The surface we are looking at belongs to SarZ, a bacterial helix-turn-helix transcriptional regulator. The binder covers a patch of helices and adjoining loops, where prolines and other nonpolar side chains lie among polar groups, with an arginine and lysines supplying positive charge.

Here is the target: MKNNPETLWLENQICFPIYAASRMVTKLYTPFLSQLDITYPQYLVLLTLWQTDQMTVSEISHLVHLESNTLTPVLKRMQGKGLIERQRSEKDERSVIISLTEKGKALRKEAMCIPQQIIDQFASDEINAQEIHQLKQTLTKLTDILSKKEMVPLRQNV

And here is our starting design, a minibinder of 93 residues: GYQAHRKAFHKFLKDVIELLLDIIKSLKKNFPPDDPDAQKAIKMANDLLNFAEMALYNLHMNPNMSEEEMDRIADETERRLEEVLGQARKAAQ

Predicted starting complex, target first:
Amino acid sequence: MKNNPETLWLENQICFPIYAASRMVTKLYTPFLSQLDITYPQYLVLLTLWQTDQMTVSEISHLVHLESNTLTPVLKRMQGKGLIERQRSEKDERSVIISLTEKGKALRKEAMCIPQQIIDQFASDEINAQEIHQLKQTLTKLTDILSKKEMVPLRQNV
Amino acid sequence: GYQAHRKAFHKFLKDVIELLLDIIKSLKKNFPPDDPDAQKAIKMANDLLNFAEMALYNLHMNPNMSEEEMDRIADETERRLEEVLGQARKAAQ
Repeated sequence: MKNNPETLWLENQICFPIYAASRMVTKLYTPFLSQLDITYPQYLVLLTLWQTDQMTVSEISHLVHLESNTLTPVLKRMQGKGLIERQRSEKDERSVIISLTEKGKALRKEAMCIPQQIIDQFASDEINAQEIHQLKQTLTKLTDILSKKEMVPLRQNV
Repeated sequence: GYQAHRKAFHKFLKDVIELLLDIIKSLKKNFPPDDPDAQKAIKMANDLLNFAEMALYNLHMNPNMSEEEMDRIADETERRLEEVLGQARKAAQ
């Protein structure tokens, strides 16, 4: 019994529930975000700006965990929709400051109910609000730990 | 190799997004807001923008996306881009 074949069963992988839940939860947003004519990555950007307006691309990239080369097309599209403005920083002409337009600010009010609407879709007798809160805290800790570490390569890839 | 394929796919998606934004800007500049052919092309372009932006996000979220999935998304994107361009040309007639 030294080599338990159940060790490699998918259902016994600690990180698989994180992978699966992330994909499923992102899909839950689609009907609510479609009513606002935004995508999920656009929503993430808006969440950061609604909390702290006037941020650099680098600061947003860090907070939403999207690389700048993935984030830049999202921001250009949001600018084209009239949700944000992009302007050179007075402190550093190479930095681009992202700020909300009046349309982008106004969208906050329409989005206010979305977080609770998402929670309502999976809160039940089997998982309650306290368990959801604890999950968020644990995932936040994990994200903080992983953001400070660099994985040691198992082998060199070319 | 895989990383070169992934980088090319990322660039493809970025380039498509930029092209579609230019198409929408041109359609809005050159046609009245109630032109039915132009509005259809804008709608189609926006729908494809949603698809491409989500593909770019999903590429980031899945560092092991298969080359076959990338190719399938690229082929669908190119097909729909030709449809957008065709509709935009119809509006210009």

Every structure and every shift in binding you will meet is computed, not measured. At each step we compare a substitution with the best design so far, which I call the reference.

## Step 1: N46H

We begin in the binder's second helix, where the backbone of Asn46 hydrogen-bonds to the target's Arg77. In the N46H variant, predicted recognition of the target is far poorer than in the reference. No reliable bound arrangement emerges. A backbone bond alone doesn't explain that, though the bulkier ring may fit badly. Asn46 stays.

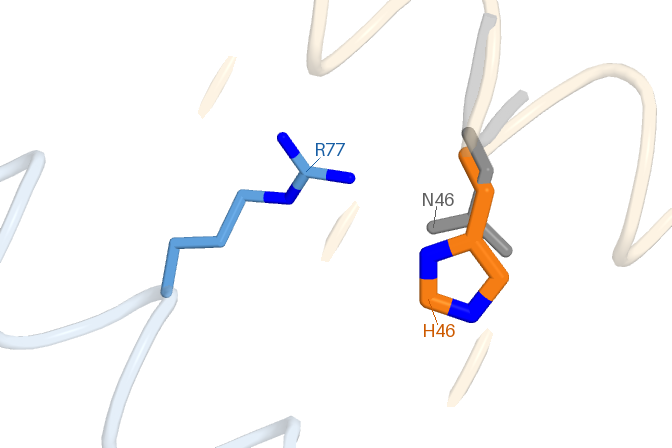
N46H beside the target's Arg77, with the old side chain gray, the new one orange and target residues blue. In every panel, a dashed line is a polar contact in that particular model; the text goes by what most predictions agree on, which may be fewer bonds.

## Step 2: E53W

Further along that helix, Glu53 forms a salt bridge with the target's Arg77, hydrogen-bonds to its Thr39 and Gln42, and rests against its Pro41 and Val74. The predicted call on tryptophan: it greatly reduces binding. The binder cannot be placed with confidence, plausibly because a large neutral ring cannot reproduce that polar network.

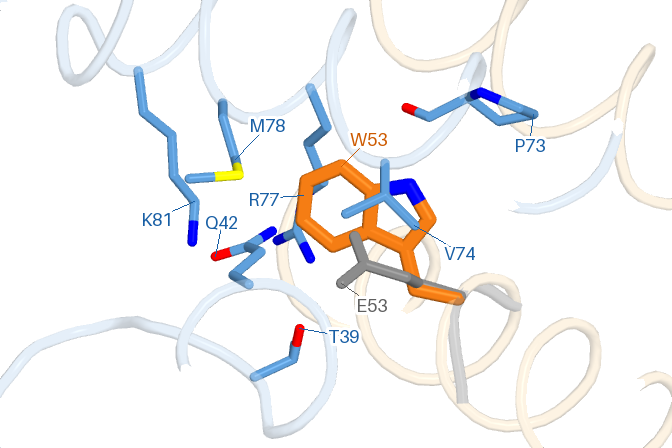
E53W laid onto the earlier design's pose, among target residues including Thr39, Gln42 and Arg77.

## Step 3: E53Y

Now tyrosine replaces the same glutamate, the partner of the target's Thr39, Gln42 and Arg77. Looking at E53Y, the computed verdict is strongly unfavorable. Again there is no dependable complex. A hydroxyl can hydrogen-bond, but probably cannot make up for the added bulk and missing charge.

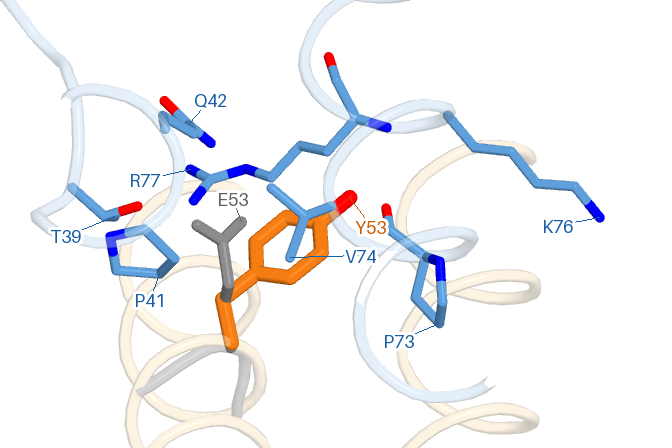
E53Y superimposed on the earlier design's pose, near the target's Thr39, Gln42 and Arg77.

## Step 4: K14V

Over in the binder's first helix, Lys14 lies against the target's Pro73. After K14V, the binder is predicted to bind more tightly. Valine keeps that contact, although the binder's His10 loses its hydrogen bond to the target's Thr70. A compact nonpolar side chain may suit the proline ring better than a flexible, charged one. This becomes the reference.

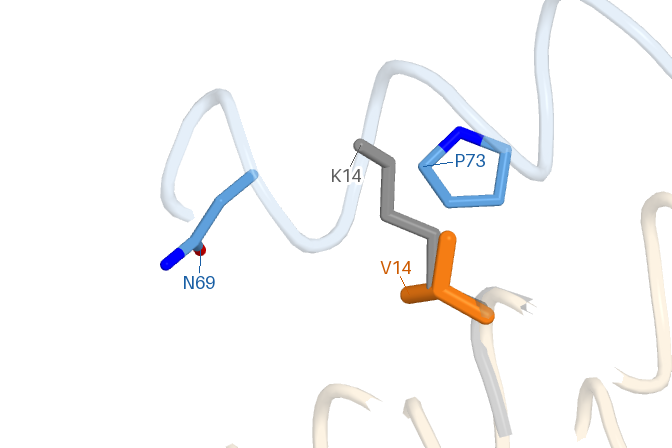
K14V with the target's Asn69 and Pro73.

## Step 5: E53Q

Back at the binder's Glu53, paired with the target's Arg77, we try glutamine. From what the model says, E53Q likely diminishes binding a great deal, leaving no trustworthy pose. Since glutamine has nearly the same shape, I infer that the negative charge matters.

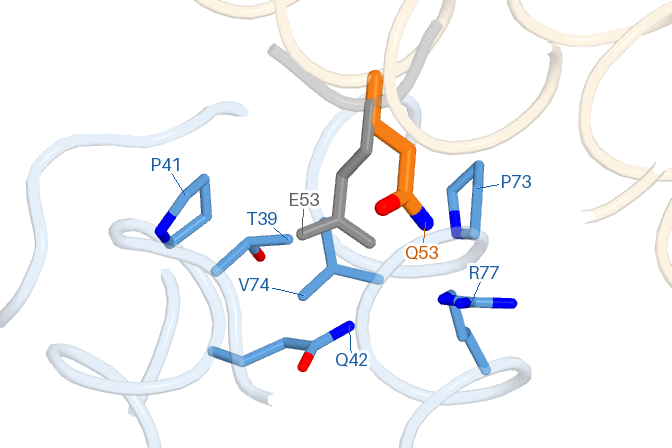
E53Q with the target's Thr39, Gln42 and Arg77.

## Step 6: E53D

What about aspartate in place of Glu53, facing the target's Thr39, Gln42 and Arg77? In the E53D variant, modelled recognition is far poorer than in the reference. The binder's placement is uncertain even with the charge preserved. Aspartate is a methylene shorter, so reach seems to matter too.

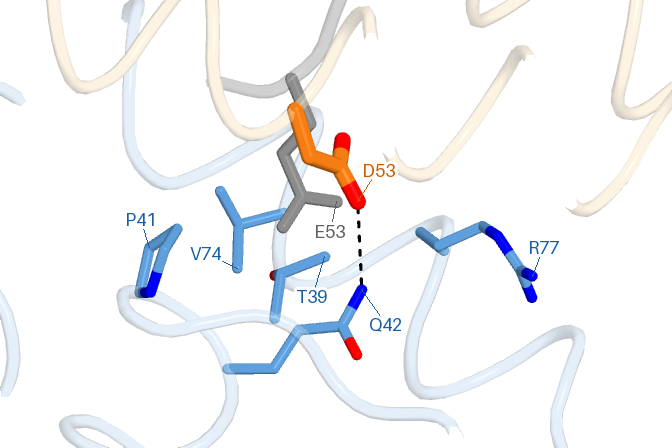
E53D with the target's Thr39, Gln42 and Arg77.

## Step 7: M61Q

Met61, in the binder's second helix, has no lasting contact with the target. The predicted call on glutamine: it enhances binding. Gln61 only grazes the target's His65 and Leu66. Elsewhere, the binder's His10 regains its bond to target Thr70, its Met54 meets target Tyr40, and its His60 moves a hydrogen bond along the target backbone from His65 to Glu67. The benefit may therefore be indirect. We carry M61Q forward with K14V.

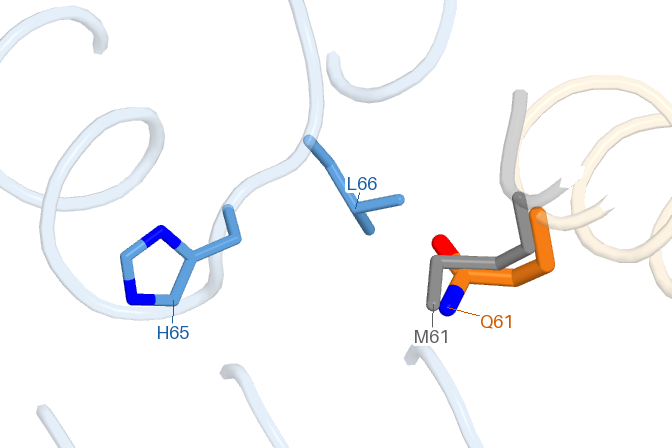
M61Q with the target's His65 and Leu66.

## Step 8: N50D

Asn50, also in the binder's second helix, hydrogen-bonds to the target's Arg77. Looking at N50D, the predicted verdict is about neutral. Aspartate turns the contact into a salt bridge, but the cost of drawing a charge out of water may cancel the gain. The reference is unchanged.

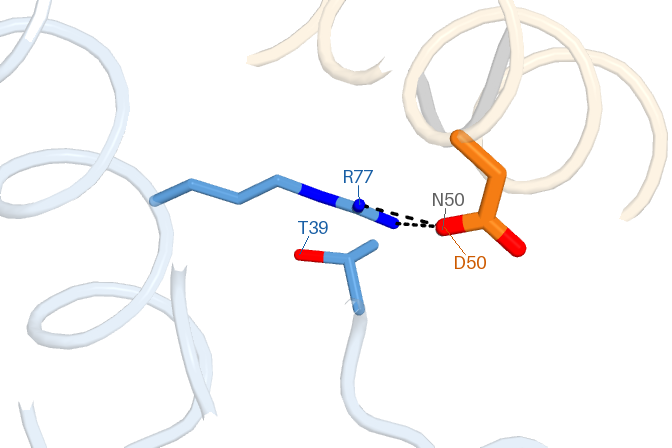
N50D with the target's Thr39 and Arg77.

## Step 9: E18W

In the binder's first helix, Glu18 forms a salt bridge with the target's Lys76. After E18W, the binder is expected to bind more loosely. Tryptophan lies across the target's Thr72, Pro73 and Lys76, yet that broader contact apparently doesn't repay the lost charge pair. We keep Glu18.

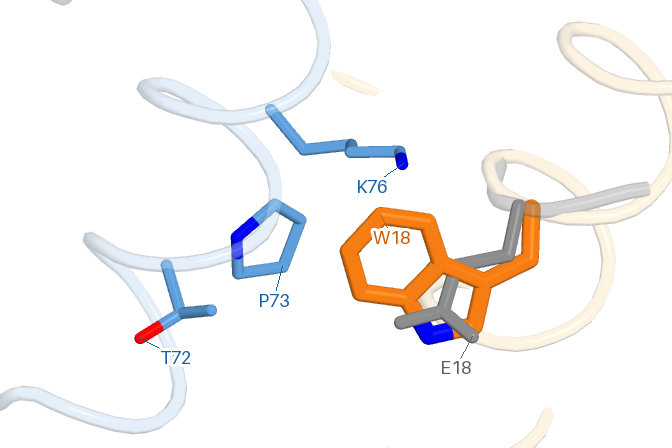
E18W with the target's Thr72, Pro73 and Lys76.

## Step 10: N50V

Next, valine replaces the binder's Asn50, which hydrogen-bonds to the target's Arg77. According to the model, N50V likely diminishes binding. Valine only brushes the target's Thr39 and Arg77. The binder's Asn46 loses its backbone bond to that arginine, its Glu53 leaves target Pro41, and its Met54 trades target Tyr40 for Thr39. This position seems to need a polar group.

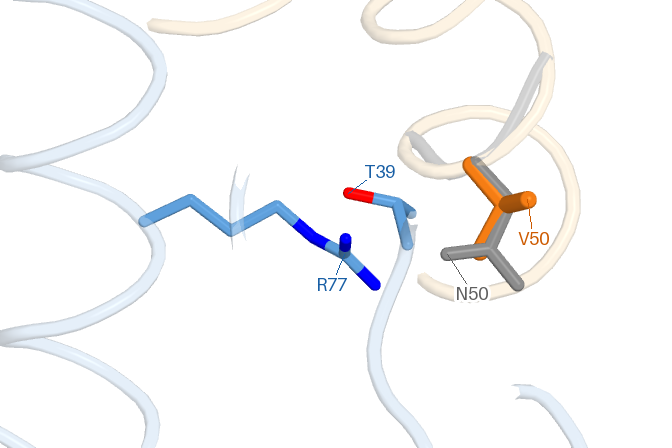
N50V with the target's Thr39 and Arg77.

## Step 11: N50E

The binder's Asn50, still bonded to the target's Arg77, now becomes glutamate. In this variant, predicted recognition is roughly equal to that of the reference. Glu50 rests on the target's Thr39, close to the like charge of its Asp37. The surrounding contacts change just as they did with valine, so those changes alone don't explain valine's result. We keep asparagine.

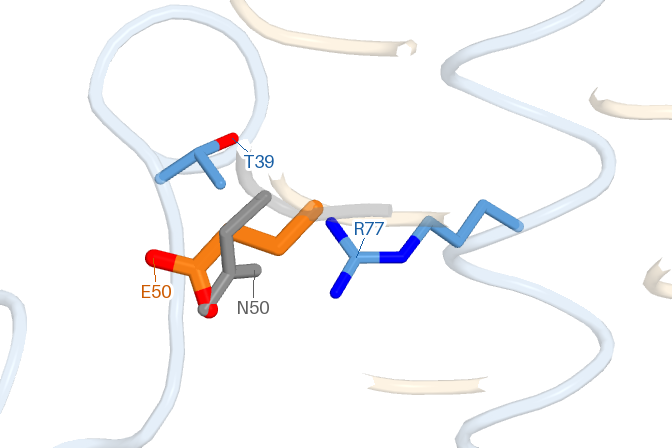
N50E with the target's Thr39 and Arg77.

## Step 12: E53H

Here histidine takes the place of the binder's Glu53, amid the target's Thr39, Gln42 and Arg77. The predicted call: it sharply reduces binding. No convincing complex appears, presumably because the ring offers neither glutamate's negative charge nor its geometry.

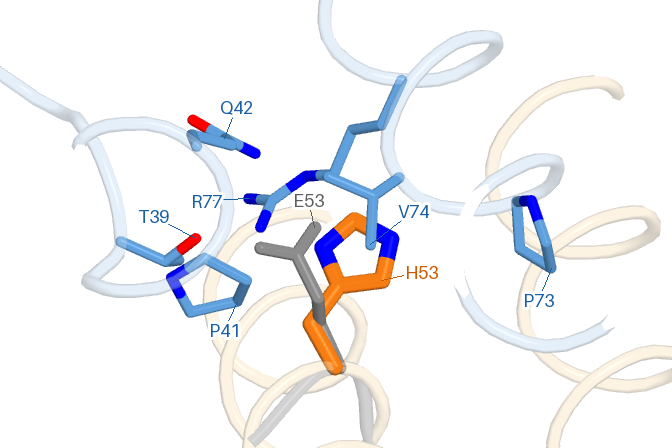
E53H laid onto the earlier design's pose, with the target's Thr39, Gln42 and Arg77.

## Step 13: E53D

We revisit aspartate with M61Q now present, and with Glu53 still bridging to the target's Arg77. The computed verdict is strongly unfavorable. Once more the pose is unresolved, which fits the idea that the shorter acid cannot span the site.

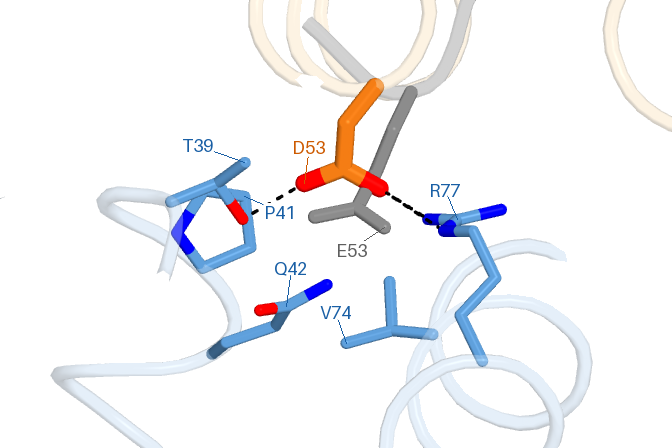
E53D among the target's Thr39, Pro41, Gln42, Val74 and Arg77.

## Step 14: L49G

Leu49, in the binder's second helix, leans on the target's Arg77. After L49G, the binder is predicted to bind more tightly. The glycine backbone hydrogen-bonds to that arginine, which the binder's Ile17 now touches too. The binder's Asn46 gains a bond to target Asp37, while its His10 switches from target Thr70 to the backbone of Asn69. Glycine usually costs a helix stability, but removing the leucine may let the surfaces settle closer. L49G joins the reference.

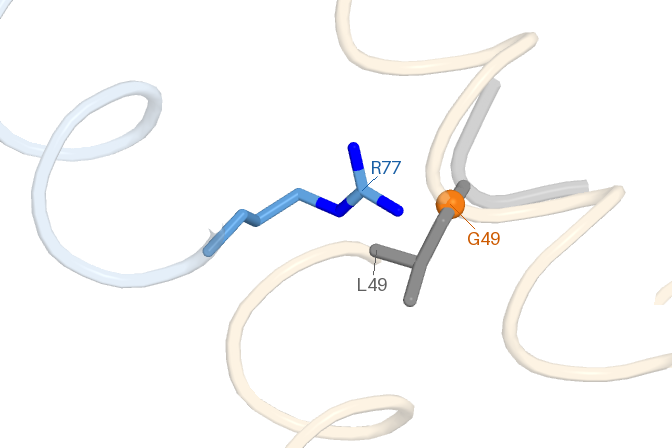
L49G with the target's Arg77.

## Step 15: N50D

In this reference, the binder's Asn50 hydrogen-bonds to the target's Asp37, Arg77 and Lys81 and touches its Thr39. From what the model says, N50D likely diminishes binding severely. Aspartate forms salt bridges with the target's Arg77 and Lys81, but sits near its Asp37. The pose shifts: the binder's His10 and Val14 come away from target Asn69 and Pro73, while its His60 picks up contacts with Asn69 and Thr70.

Remember that this substitution was about neutral earlier. The likely difference is that it now turns an existing hydrogen bond with the target's Asp37 into repulsion.

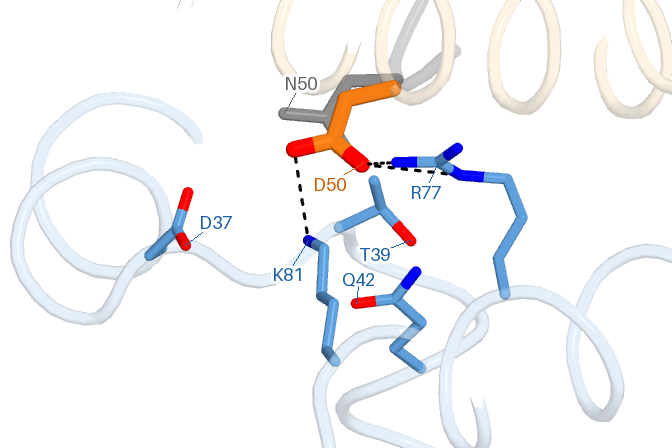
N50D with the target's Asp37, Thr39, Arg77 and Lys81.

## Step 16: N46D

The binder's Asn46 now hydrogen-bonds to the target's Asp37 and Arg77. In the N46D variant, predicted recognition is far poorer than in the reference. Aspartate scarcely reaches the arginine, and the binder's His10, Val14 and His60 change contacts as in the previous step. An amide can both donate and accept hydrogen bonds, and losing the donor probably matters beside an acid.

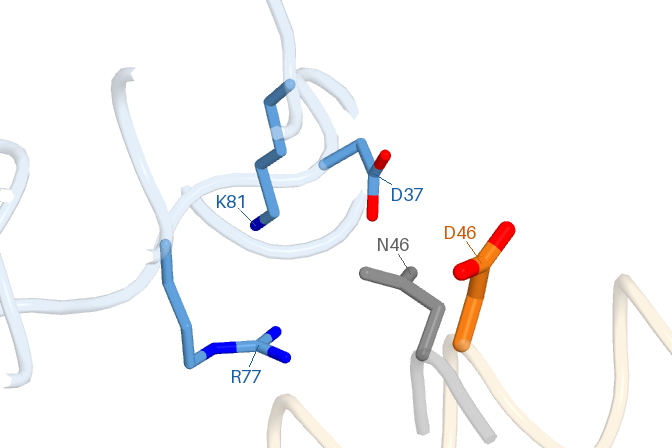
N46D with the target's Asp37, Arg77 and Lys81.

## Step 17: H60T

His60, in the binder's second helix, sits against the target's Leu66, Glu67 and Thr70 and bonds to the Glu67 backbone. The predicted call on threonine: it does essentially nothing to binding. Thr60 keeps only the Thr70 contact, and the binder's His10 moves its bond from target Asn69 back to Thr70. The histidine's loop contacts appear dispensable, but the reference stands.

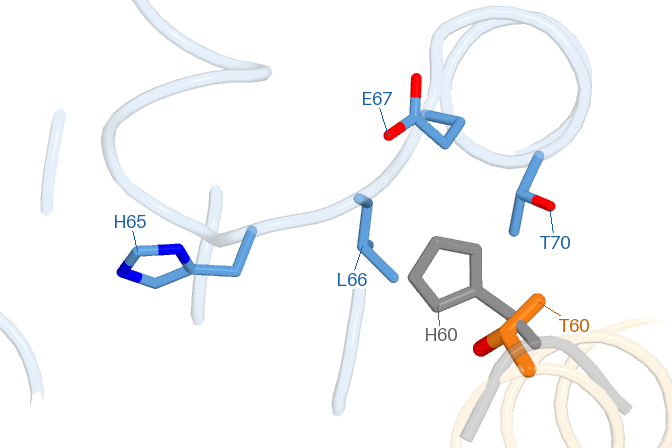
H60T with the target's His65, Leu66, Glu67 and Thr70.

## Step 18: H60Q

Glutamine now replaces that histidine beside the target's Leu66, Glu67 and Thr70. Looking at H60Q, the modelled verdict is about neutral. Gln60 hydrogen-bonds to the target's Thr70 and the backbone of its His65 and Glu67, while the binder's Met54 loses touch with target Tyr40. The added bonds may merely replace bonds to water. His60 stays.

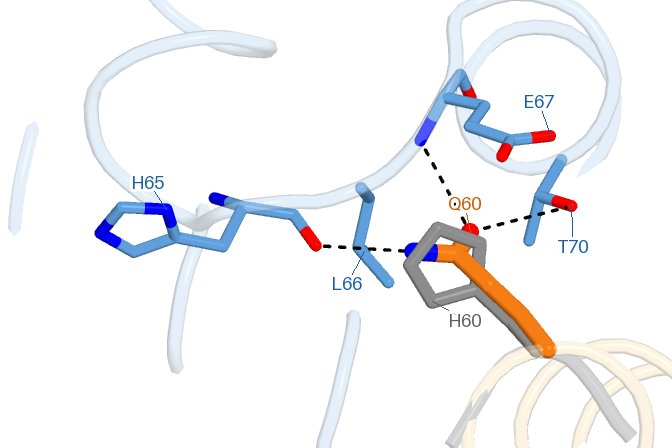
H60Q with the target's His65, Leu66, Glu67 and Thr70.

## What the predictions favor

The best design of the series combines K14V/L49G/M61Q, and its predicted binding is far better than that of the start.

Here is its sequence: GYQAHRKAFHKFLVDVIELLLDIIKSLKKNFPPDDPDAQKAIKMANDLGNFAEMALYNLHQNPNMSEEEMDRIADETERRLEEVLGQARKAAQ

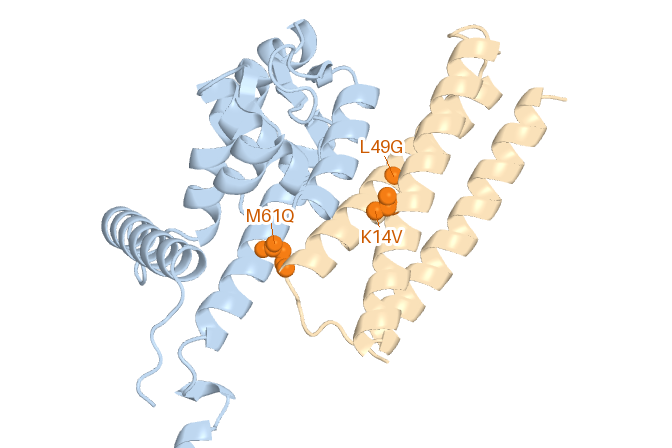
The whole final complex, with the target pale blue, the binder pale orange and side chains that differ from the start as orange spheres.

So what does SarZ want? Above all, the predictions favor glutamate at binder position 53, with the charge and reach to join the target's Arg77, Thr39 and Gln42. They favor asparagines at 46 and 50, whose amides can serve both the target's acidic Asp37 and its basic Arg77, and glycine at 49, whose backbone bonds to that arginine.

Around this polar center, they prefer a small nonpolar valine at 14 against target Pro73, an acid at 18 facing target Lys76, and glutamine over methionine at 61. The binder's Ile17, Leu21, Met54, Leu56 and Tyr57 supply modelled packing, though none was varied. Position 60 is tolerant, accepting histidine, threonine or glutamine.

The predictions argue against changing the length or charge of the binder's Glu53, trading its Glu18 salt bridge for aromatic bulk, and placing histidine at 46 or valine at 50. And once positions 46 and 50 engage the target's Asp37, they favor keeping aspartate out of both, however inviting the nearby arginine looks.